Scientist: The target is a PDZ domain-containing protein from Caballeronia, and the sequence in hand may be only one domain of it.

Target: MRQDIEVGDHLLAINVEQKYNPADKAEAIGFNVRVIVTRHDGMPVRGSTLAEDSGELTGAHGPYTTVADAIAHGESWGRHFVARILGGAV

The binder is an antibody Fv, a VH paired with a VL, each numbered sequentially along its own chain.

Starting design: VH: QVHLQQSGAELLRPGTSVKMSCKASGYTFTRYFIGWTKQRPGHGLEWIGDILPGNDVINYNEKFKGKATLTADKSSSTAYMQFSSLTSEDSAIYYCARLNLYGPPVFAMDYWGQGTSVTVSS VL: DIILTQDELSNPVTSGESVSISCRSSKSLVDGSGDIYLNWFLQRPGQSPQLLIYLASNRLSGVSDRFSGSGSGTDFTLEISRVKAEDVGVYYCQQTYEVRLTFGGGTKLEIK

Folding the sequences together gives this model.
């Protein structure tokens, strides 16, 4: 499951994957989210890095209960990350 | 093992400058901000700014713009903070800390240096 | 700037009691996804601050389950159950909602 969200000159590619119990691979235990940040114009996100990969953003609550929750938290991370790279500029 | 090692105590005269260091180890230096805080005796913590090593991203508390200069050296995995025009109000302990952007604990200062004591005497 | 206000504890705490430490924000720390950008630190005498709680309620790995964070919007609480001598120090809240980070003024915990 993937959803793309635009944040100014940046694109958040929010990727959601079903997570399974390692002890019982038939048991679904929620969703993981991973965000890839790029720029629309093909310029680097930071320094020479063209795409920033968040890695798995499971958080302290464990896997997310729904796809919608996973997407919302991925968006929250992406927007916060972009704000810090831009130094809080509007 | 994430570790932040700060430079030793400084005794300085008013009107001079100081440059202190924060050497990082145990993680990818260029993926995390290094933030700096000020703590005067009997006072709380005050954020000065942070730097994302390896590019030009530096965030300053407006109060410290022109006073503090943040830099980083990727080759030595070391962040620096320079204070100019020292006064007695600059006598404090200065901490560096890593701001975790990614995994747990997300958007939190999870590892701190031991602090650098700066004393400005007349 | 987001201003964080922490109250002083009115009385010294007896070992084994529970204590609540408050933090109030001048602005909501909740974003559109429901994430709450409030952290808690303990600074023991002579030591660097140490992270206890992030995102208002999440305990850092290795932190005792006697510590519990709660709250939403602008009002936050750190609960410490069965207070021990090792809990003595100053507790700070911090917001990471904005790029410009701020700390509360600190709340000193003392045991009588």
């Amino acid at each position: 499951m993937r959803q793309d969200i635009e944040v100014g000159d940046h694109l958040l590619a929010i990727n959601v994957e079903q997570k399974y119990n390692p002890a019982d691979k038939a048991e679904a235990i929620g969703f993981n989210v991973r965000v890839i940040v790029t720029r629309h114009d093909g310029m680097p996100v930071r320094g020479s890095t063209l795409a920033e990969d968040s890695g798995e953003l499971t958080g302290a609550h464990g896997p997310y209960t729904t796809v919608a929750d996973a997407i919302a938290h991925g968006e929250s991370w992406g927007r916060h990350f972009v704000a810090r790279i831009l130094g809080g500029a509007v | 093992q994430v570790h932040l090692q700060q430079s030793g105590a400084e005794l300085l005269r008013p009107g001079t400058s100081v440059k202190m260091s924060c050497k990082a180890s145990g993680y990818t230096f260029t993926r995390y901000f290094i933030g700096w805080t000020k703590q005067r005796p009997g006072h709380g913590l005050e954020w000065i700014g942070d730097i994302l090593p390896g590019n030009d991203v530096i965030n300053y508390n407006e109060k410290f713009k022109g006073k503090a200069t943040l830099t980083a050296d990727k080759s030595s995995s070391t962040a620096y903070m320079q204070f100019s025009s020292l006064t007695s109000e600059d006598s404090a302990i200065y901490y560096c800390a890593r701001l975790n952007l990614y995994g747990p604990p997300v958007f939190a200062m999870d590892y701190w240096g031991q602090g650098t004591s700066v004393t400005v005497s007349s | 700037d987001i201003i964080l206000t922490q109250d002083e504890l009115s009385n010294p705490v007896t070992s084994g009691e529970s204590v609540s430490i408050s933090c109030r924000s001048s602005k909501s720390l909740v974003d559109g996804s429901g994430d709450i950008y409030l952290n808690w630190f303990l600074q023991r005498p002579g030591q660097s601050p140490q992270l206890l709680i992030y995102l208002a309620s999440n305990r850092l790995s290795g932190v005792s389950d006697r510590f519990s964070g709660s709250g939403s919007g602008t009002d936050f609480t750190l609960e410490i159950s069965r207070v021990k001598a090792e809990d003595v120090g100053v507790y700070y809240c911090q917001q990471t909602y904005e790029v410009r980070l701020t700390f509360g003024g600190g709340t000193k915990l003392e045991i009588k």

How does the starting design sit?

Colleague: Before anything else, every pose and outcome here is a structural model's estimate, plausible but not tested at the bench. In that model, the VH covers the target's Arg46 and Glu52 to Ser54 loops, then reaches the helix carrying Trp77, Phe81 and Arg84. VH Asp50 forms a salt bridge with target Arg84, while CDR-H3 lays Leu101, Tyr102 and Phe107 around target Trp77. The VL takes the neighbouring helical stretch, where Asp31, Asp35 and Tyr37 of CDR-L1 hydrogen-bond with target His73 and Ser76.

Scientist: The first candidate carries VL S33A. Ser33, in CDR-L1, rests against target Ala72 and His73. Does S33A make this binder a better binder?

Colleague: No, it's predicted to be no different, so the starting design remains the current lead. Ala33 keeps contact with both Ala72 and His73. The serine hydroxyl makes no hydrogen bond to the target in the starting model, which probably explains why losing it costs little.

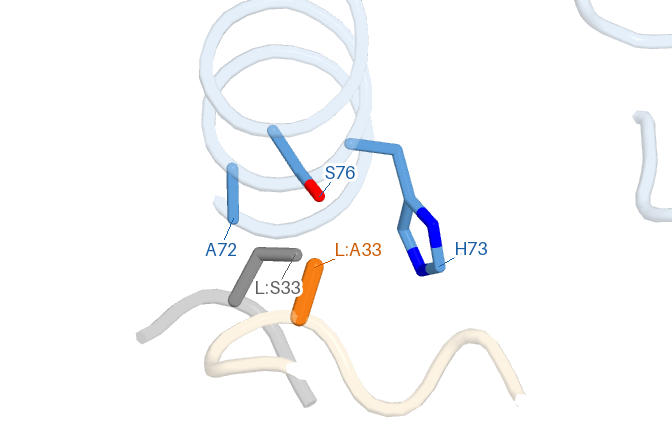
Close-up of VL S33A, with the old side chain gray, the new one orange and target residues Ala72, His73 and Ser76 blue. Only one of the repeated predictions is pictured each time, with dashes for its possible hydrogen bonds; the text follows the consensus of the predictions, so the two can differ.

Scientist: The next candidate puts a larger residue there, VL S33I, along with VL Y54N. Tyr54 is a framework residue that only grazes target Ala60. Does this pair leave binding intact?

Colleague: Yes, predicted binding is essentially untouched, and the current lead stays. Ile33 still covers Ala72 and His73 and now reaches Ser76 as well, while Asn54 has no lasting contact with the target. The extra greasy surface seems to buy nothing measurable in the prediction, though the two effects can't be separated.

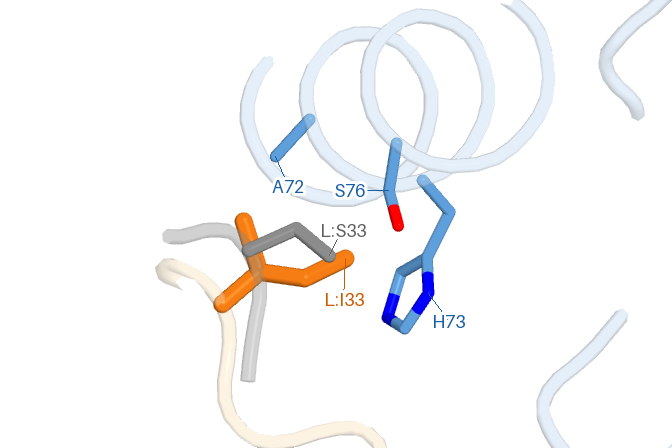
Close-up of VL S33I with target residues Ala72, His73 and Ser76.

Scientist: Now three VH substitutions together: L52I, N55Y and V106H. Leu52 and Asn55, both in CDR-H2, lie against target Arg46. Val106, in CDR-H3, just brushes Trp77. Estimate whether the set improves, impairs, or maintains binding.

Colleague: Likely improves, and by a plain margin, so all three are carried forward. Tyr55 now spans target Val45, Arg46, Phe81 and Ile85, and hydrogen-bonds with Glu52. His106 settles against Trp77, while Ile52 loses its steady contact. The large, polar-tipped tyrosine is the likeliest contributor, but nothing here isolates it.

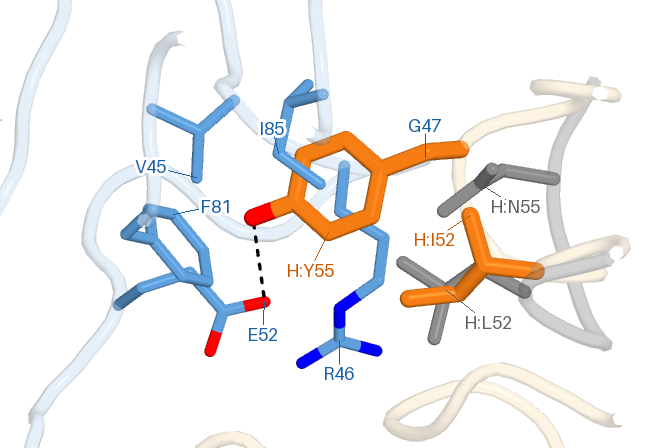
Close-up of VH N55Y and L52I with target residues Val45, Arg46, Gly47, Glu52, Phe81 and Ile85.

Scientist: This candidate combines VH Y55F, I58R and F107Y. Tyr55 has the contacts you just described, Ile58 in CDR-H2 has no steady one, and Phe107 in CDR-H3 lies against target Trp77, His80, Phe81 and Arg84. Do these improve complementarity at the interface with the target?

Colleague: No, predicted binding worsens, and the current lead stands. Phe55 covers the same target residues but, without a hydroxyl, gives up the hydrogen bond to Glu52. Arg58 finds no partner. Tyr107 gains hydrogen bonds to the backbone of Trp77 and Phe81, yet loses contact with Phe81's side and Arg84. The missing Glu52 bond may matter, though the three changes are entangled.

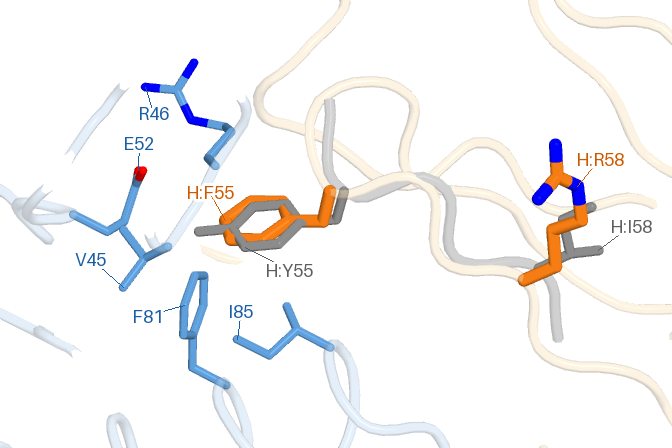
Close-up of VH Y55F and I58R with target residues Val45, Arg46, Glu52, Phe81 and Ile85.

Scientist: Next come VH L99D, VH P104N and VL D31A. Leu99 sits in CDR-H3 against target Arg84, and Pro104 in the same loop skims Glu56 and Thr58. VL Asp31 hydrogen-bonds with Ser76 and touches His80. Any binding benefit from these?

Colleague: None. The set is a predicted liability, and a large one, so the current lead is kept. The model can't settle on how this candidate docks, which leaves no new contacts to read. Removing VL Asp31's hydrogen bond could contribute, but the blame can't be divided among the three.

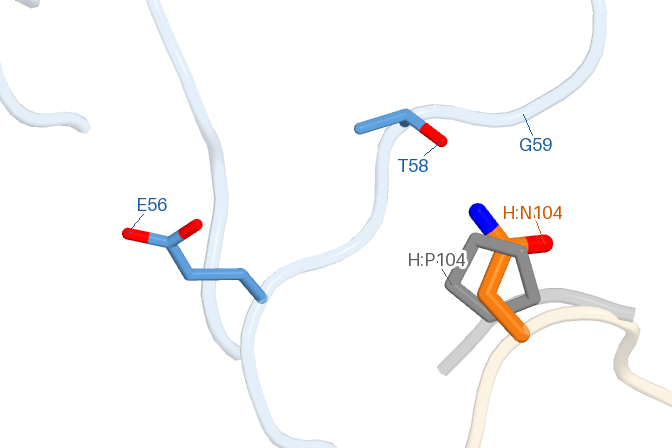
Close-up of VH P104N, the variant laid onto the earlier design's pose, with target residues Glu56, Thr58 and Gly59.

Scientist: Two CDR-H2 substitutions now, VH D50N and Y55S. Asp50 holds the salt bridge with target Arg84, and Tyr55 covers the patch from Val45 to Ile85 and bonds to Glu52. Does the pair make this a better binder?

Colleague: No, a far worse one by prediction, so neither is kept. No trustworthy docked arrangement emerges. Asparagine has no charge to pair with Arg84, and serine is too small to fill tyrosine's place. Either loss could hurt, and the candidate doesn't say which dominates.

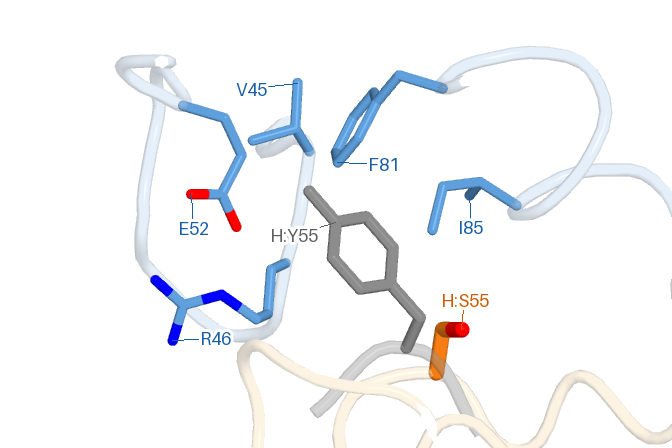
Close-up of VH Y55S, the variant laid onto the earlier design's pose, with target residues Val45, Arg46, Glu52, Phe81 and Ile85.

Scientist: This one has VH T30I, VH F33W and VL N58Q. Thr30, in CDR-H1, just meets target Arg46. Phe33, also in CDR-H1, lies against Arg84, and VL Asn58 in CDR-L2 touches Ala60. Do they leave binding intact?

Colleague: No, they are predicted to impair it, and the current lead is unchanged. The replaced residues keep their neighbours: Ile30 through a backbone hydrogen bond to Arg46, Trp33 at Arg84, Gln58 at Ala60. The losses are nearby, where VH Arg31 drops its salt bridge with target Glu52 and Tyr55 its hydrogen bond to the same residue. Weaker polar pairing at Glu52 is a fair guess at the cause.

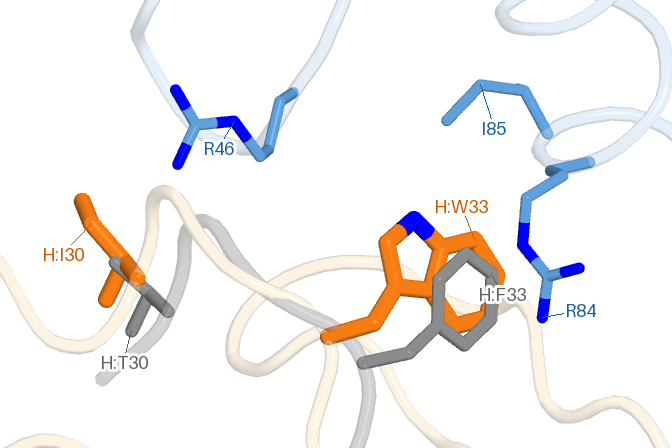
Close-up of VH F33W and T30I with target residues Arg46, Arg84 and Ile85.

Scientist: A single substitution, VL Y97W. Tyr97 is in CDR-L3 and makes only slight contact with target His80. Estimate whether Y97W improves, impairs, or maintains binding.

Colleague: Likely impairs, so Tyr97 stays in the current lead. The modelled pose shifts, and Trp97 ends up without a steady target contact. VH Arg31 loses its links to Glu52 and Asp53, while VH Asn59 picks up a hydrogen bond to the backbone of Arg84. The bulkier ring may not fit in this context, but the contacts don't show why.

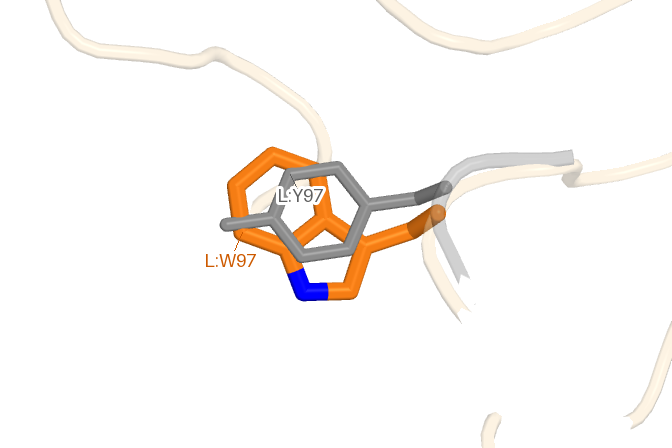
Close-up of VL Y97W, the old binder laid onto the new pose, with no target residue near enough to be drawn.

Scientist: Then VH F107G with VL S57T and L101S. Phe107 is the CDR-H3 ring against Trp77, His80, Phe81 and Arg84. VL Ser57, in CDR-L2, touches nothing on the target, and VL Leu101, in CDR-L3, barely meets Arg84. Do they improve complementarity?

Colleague: No, predicted binding worsens by a large margin, and none is carried forward. Again the model offers no reliable placement. Glycine has no side chain to replace the phenylalanine ring, so F107G is the natural suspect, though its companions haven't been cleared.

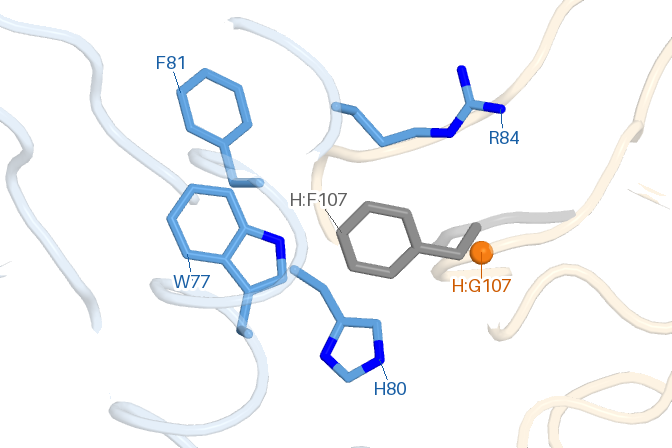
Close-up of VH F107G, the variant laid onto the earlier design's pose, with target residues Trp77, His80, Phe81 and Arg84.

Scientist: Back to CDR-H3, with VH Y102V and H106Y. Tyr102 lies against target Ser54, Trp77 and Phe81, and His106 against Trp77. Any binding benefit?

Colleague: None. It's predicted to be a serious liability, so the current lead holds. Val102 has no lasting target contact. Tyr106 leaves Trp77 and hydrogen-bonds to the backbone of Thr58 instead, and VH Arg31 loses its partners at Glu52 and Asp53. Valine lacks the aromatic reach of Tyr102, a likely part of the problem, with H106Y changed alongside.

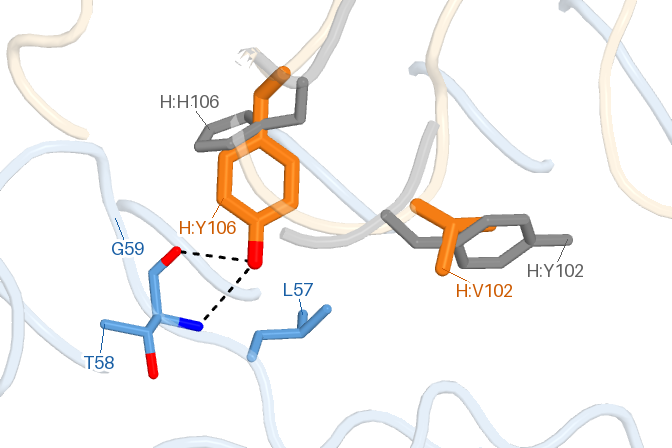
Close-up of VH Y102V and H106Y, the old binder laid onto the new pose, with target residues Leu57, Thr58 and Gly59.

Scientist: Another single change, VL Y37N. Tyr37, in CDR-L1, hydrogen-bonds with target Ser76 and His80 and also lies against His80. Does Y37N make this binder a better binder?

Colleague: No, a much worse one, according to the model, and Tyr37 is retained. Asn37 keeps a hydrogen bond to His80 but loses the one to Ser76 and the ring's contact surface, and the whole pose moves. Since this substitution stands alone, the predicted loss belongs to it. Asparagine is polar but small and not aromatic, which probably isn't enough here.

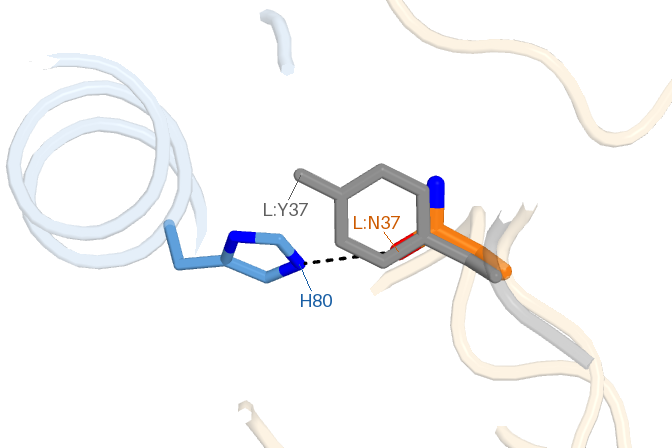
Close-up of VL Y37N, the old binder laid onto the new pose, with target residue His80.

Scientist: Now VH D50S and Y55L with VL S33G. Asp50 pairs with Arg84, Tyr55 covers its usual patch and bonds to Glu52, and VL Ser33 touches Ala72 and hydrogen-bonds with Ser76 in the current lead. Does the set leave binding intact?

Colleague: No, it's predicted to impair binding severely, and the current lead survives. The docking is too uncertain to interpret. Serine can't supply Asp50's negative charge, and leucine can't make Tyr55's hydrogen bond. Those losses fit the result, but they arrive together.

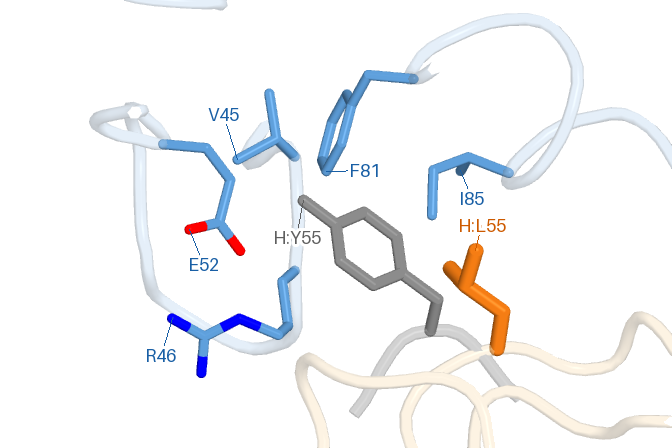
Close-up of VH Y55L, the variant laid onto the earlier design's pose, with target residues Val45, Arg46, Glu52, Phe81 and Ile85.

Scientist: This candidate has VH F33I and VL D35L. Phe33 lies against Arg84. VL Asp35, in CDR-L1, hydrogen-bonds with target His73 and Ser76. Estimate whether the pair improves, impairs, or maintains binding.

Colleague: Likely maintains, so the current lead doesn't change. Ile33 loses its steady contact, and Leu35 swaps hydrogen bonds for greasy contact with Ala72 and His73. The pose shifts, bringing VH Ile52 against Arg84 and Ile85 but costing Arg31 its bonds. Those gains may offset the losses, though the contacts don't prove it.

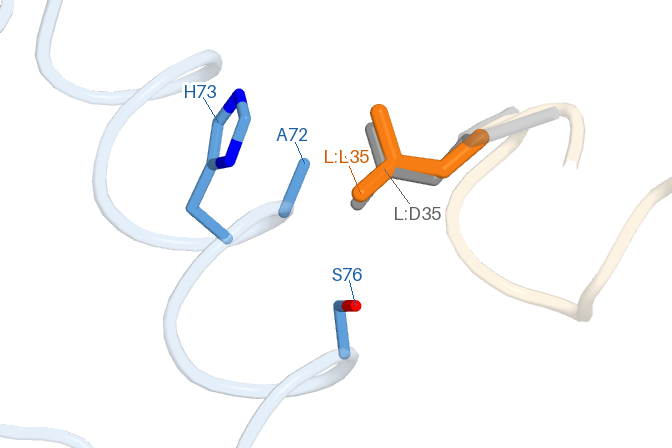
Close-up of VL D35L, the old binder laid onto the new pose, with target residues Ala72, His73 and Ser76.

Scientist: Next, VH T30E alone. Thr30 makes only a marginal contact with target Arg46. Does it improve complementarity at the interface?

Colleague: Yes, predicted binding improves plainly, and T30E joins the current lead. Glu30 touches Arg46 as lightly as threonine did, with no salt bridge listed. Still, it places a negative charge near a positive one, so a favourable longer-range attraction is a reasonable inference.

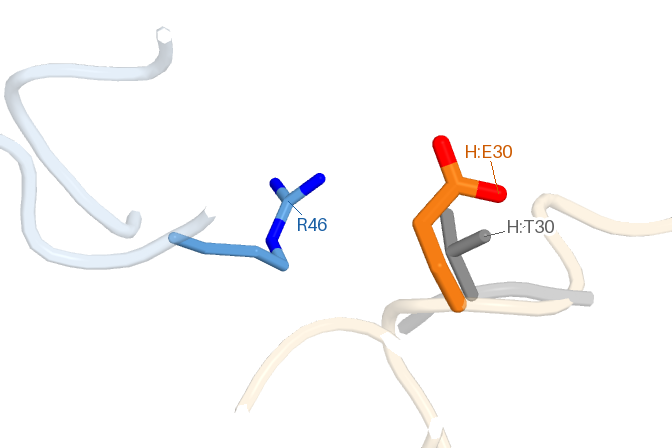
Close-up of VH T30E with target residue Arg46.

Scientist: With Glu30 in place, try VH R31K and VL V99I. Arg31, in CDR-H1, forms a salt bridge with Glu52 and bonds to the backbone of Asp53, despite sitting near the like-charged Arg46. VL Val99, in CDR-L3, lies against Arg84 and makes a backbone hydrogen bond to it. Any binding benefit?

Colleague: No benefit, no harm, by prediction, and the current lead stays put. Lys31 remains beside Arg46 but loses its bonds to Glu52 and Asp53. Ile99 loses the backbone bond and spreads onto Gly87 and Gly88. The added contact may compensate, but the pair doesn't reveal the separate effects.

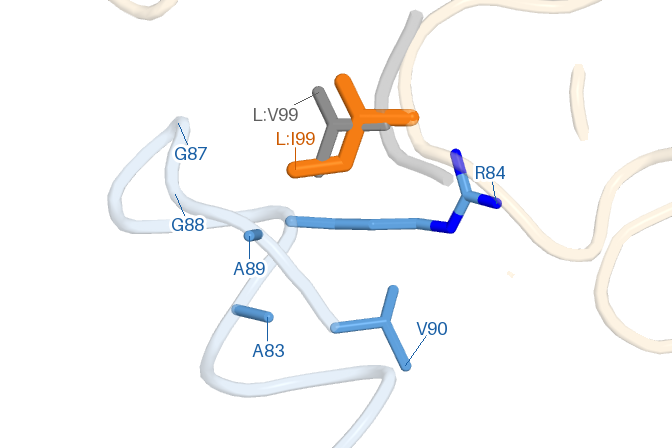
Close-up of VL V99I with target residues Ala83, Arg84, Gly87, Gly88, Ala89 and Val90.

Scientist: VL Y97W returns, this time with VH P105V and on the Glu30 background. Tyr97 still only grazes His80, and Pro105 in CDR-H3 has no steady target contact. Does the pair make this a better binder?

Colleague: Yes, it's predicted to, plainly, and both substitutions enter the current lead. Trp97 now lies against His80 and makes a backbone hydrogen bond to it. Val105 still touches nothing on the target, but neighbouring VH His106 gains a hydrogen bond to His73. Tryptophan's broad aromatic surface suits His80 when it can reach it. Whether P105V or the new background allows that remains open.

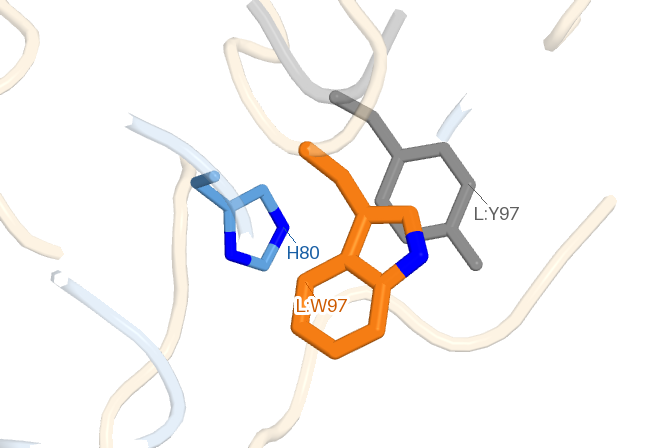
Close-up of VL Y97W with target residue His80.

Scientist: And VH Y102A with G103Q? Tyr102 hydrogen-bonds with Glu52 and lies against Glu52, Ser54, Trp77 and Phe81. Gly103 shares a backbone-to-backbone hydrogen bond with Ser54. Does this leave binding intact?

Colleague: No, it's predicted to impair binding badly, so both are dropped. Ala102 has no steady contact. Gln103 reaches Leu57, Thr58 and His73, but the pose shifts and Arg31 loses Glu52 and Asp53. Alanine can't replace tyrosine's ring or hydroxyl, a likely contributor alongside the change at Gly103.

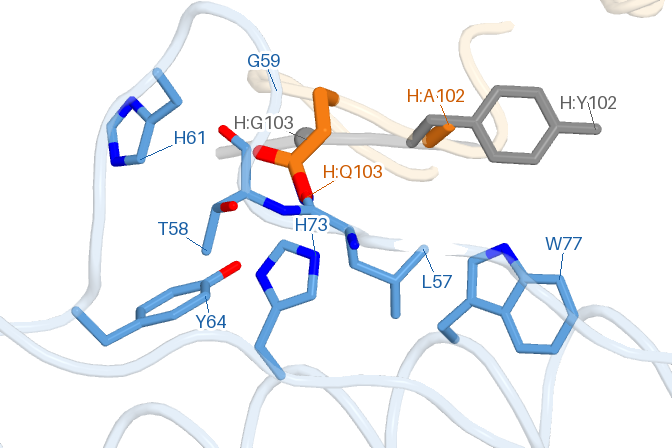
Close-up of VH G103Q and Y102A, the old binder laid onto the new pose, with target residues Leu57, Thr58, Gly59, His61, Tyr64, His73 and Trp77.

Scientist: So which design finishes on top?

Colleague: The one carrying VH T30E, L52I, N55Y, P105V and V106H with VL Y97W. It's predicted to be far better than the starting design, in a pose the model holds with confidence.

Final design: VH: QVHLQQSGAELLRPGTSVKMSCKASGYTFERYFIGWTKQRPGHGLEWIGDIIPGYDVINYNEKFKGKATLTADKSSSTAYMQFSSLTSEDSAIYYCARLNLYGPVHFAMDYWGQGTSVTVSS VL: DIILTQDELSNPVTSGESVSISCRSSKSLVDGSGDIYLNWFLQRPGQSPQLLIYLASNRLSGVSDRFSGSGSGTDFTLEISRVKAEDVGVYYCQQTWEVRLTFGGGTKLEIK

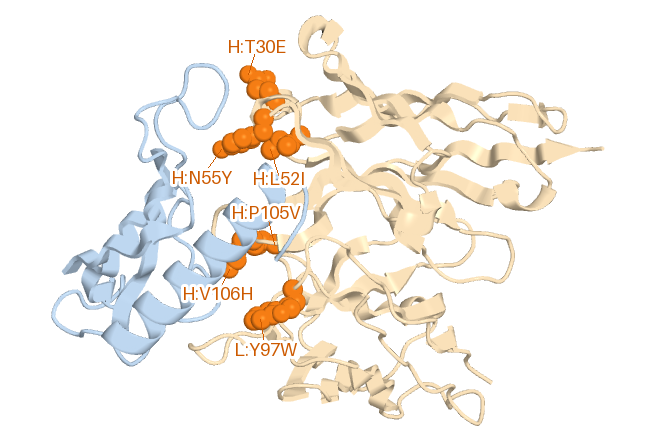
The whole final complex, target pale blue and binder pale orange, with side chains that differ from the start as orange spheres.

Scientist: What does this target want from a binder?

Colleague: The predictions favor aromatic residues with polar tips around the helix. VL Tyr37 has the clearest support, because changing it alone is costly. VH Tyr102 looks similarly important: valine and alanine both appear in far worse candidates, though each has a companion change. At VH 55, tyrosine is favored over phenylalanine, serine or leucine, again only from combinations. VH Phe107 offers a broad ring to Trp77, His80 and Phe81, and neither tyrosine nor glycine appears there in a successful candidate.

Scientist: And charge?

Colleague: Negative charge suits the VH side facing target arginines. Glu30 near Arg46 helps on its own, and Asp50 is best kept opposite Arg84, although both attempts to neutralize it also alter Tyr55. Arg31 bonds with Glu52 and Asp53, but lysine there is tolerated alongside VL V99I.

Scientist: Where is there freedom, and what should be avoided?

Colleague: VL 33 accepts alanine, and isoleucine alongside Y54N, without predicted gain or loss; glycine appears only in a failing combination. VH F33I and VL D35L are tolerated together, so neither original residue looks indispensable in that pairing. VL Trp97 depends on context, hurting in one background and helping in another with P105V. The predictions advise against trimming the central tyrosines, stripping the charge facing Arg84, or judging a substitution by its own contacts while ignoring a shift in the whole pose.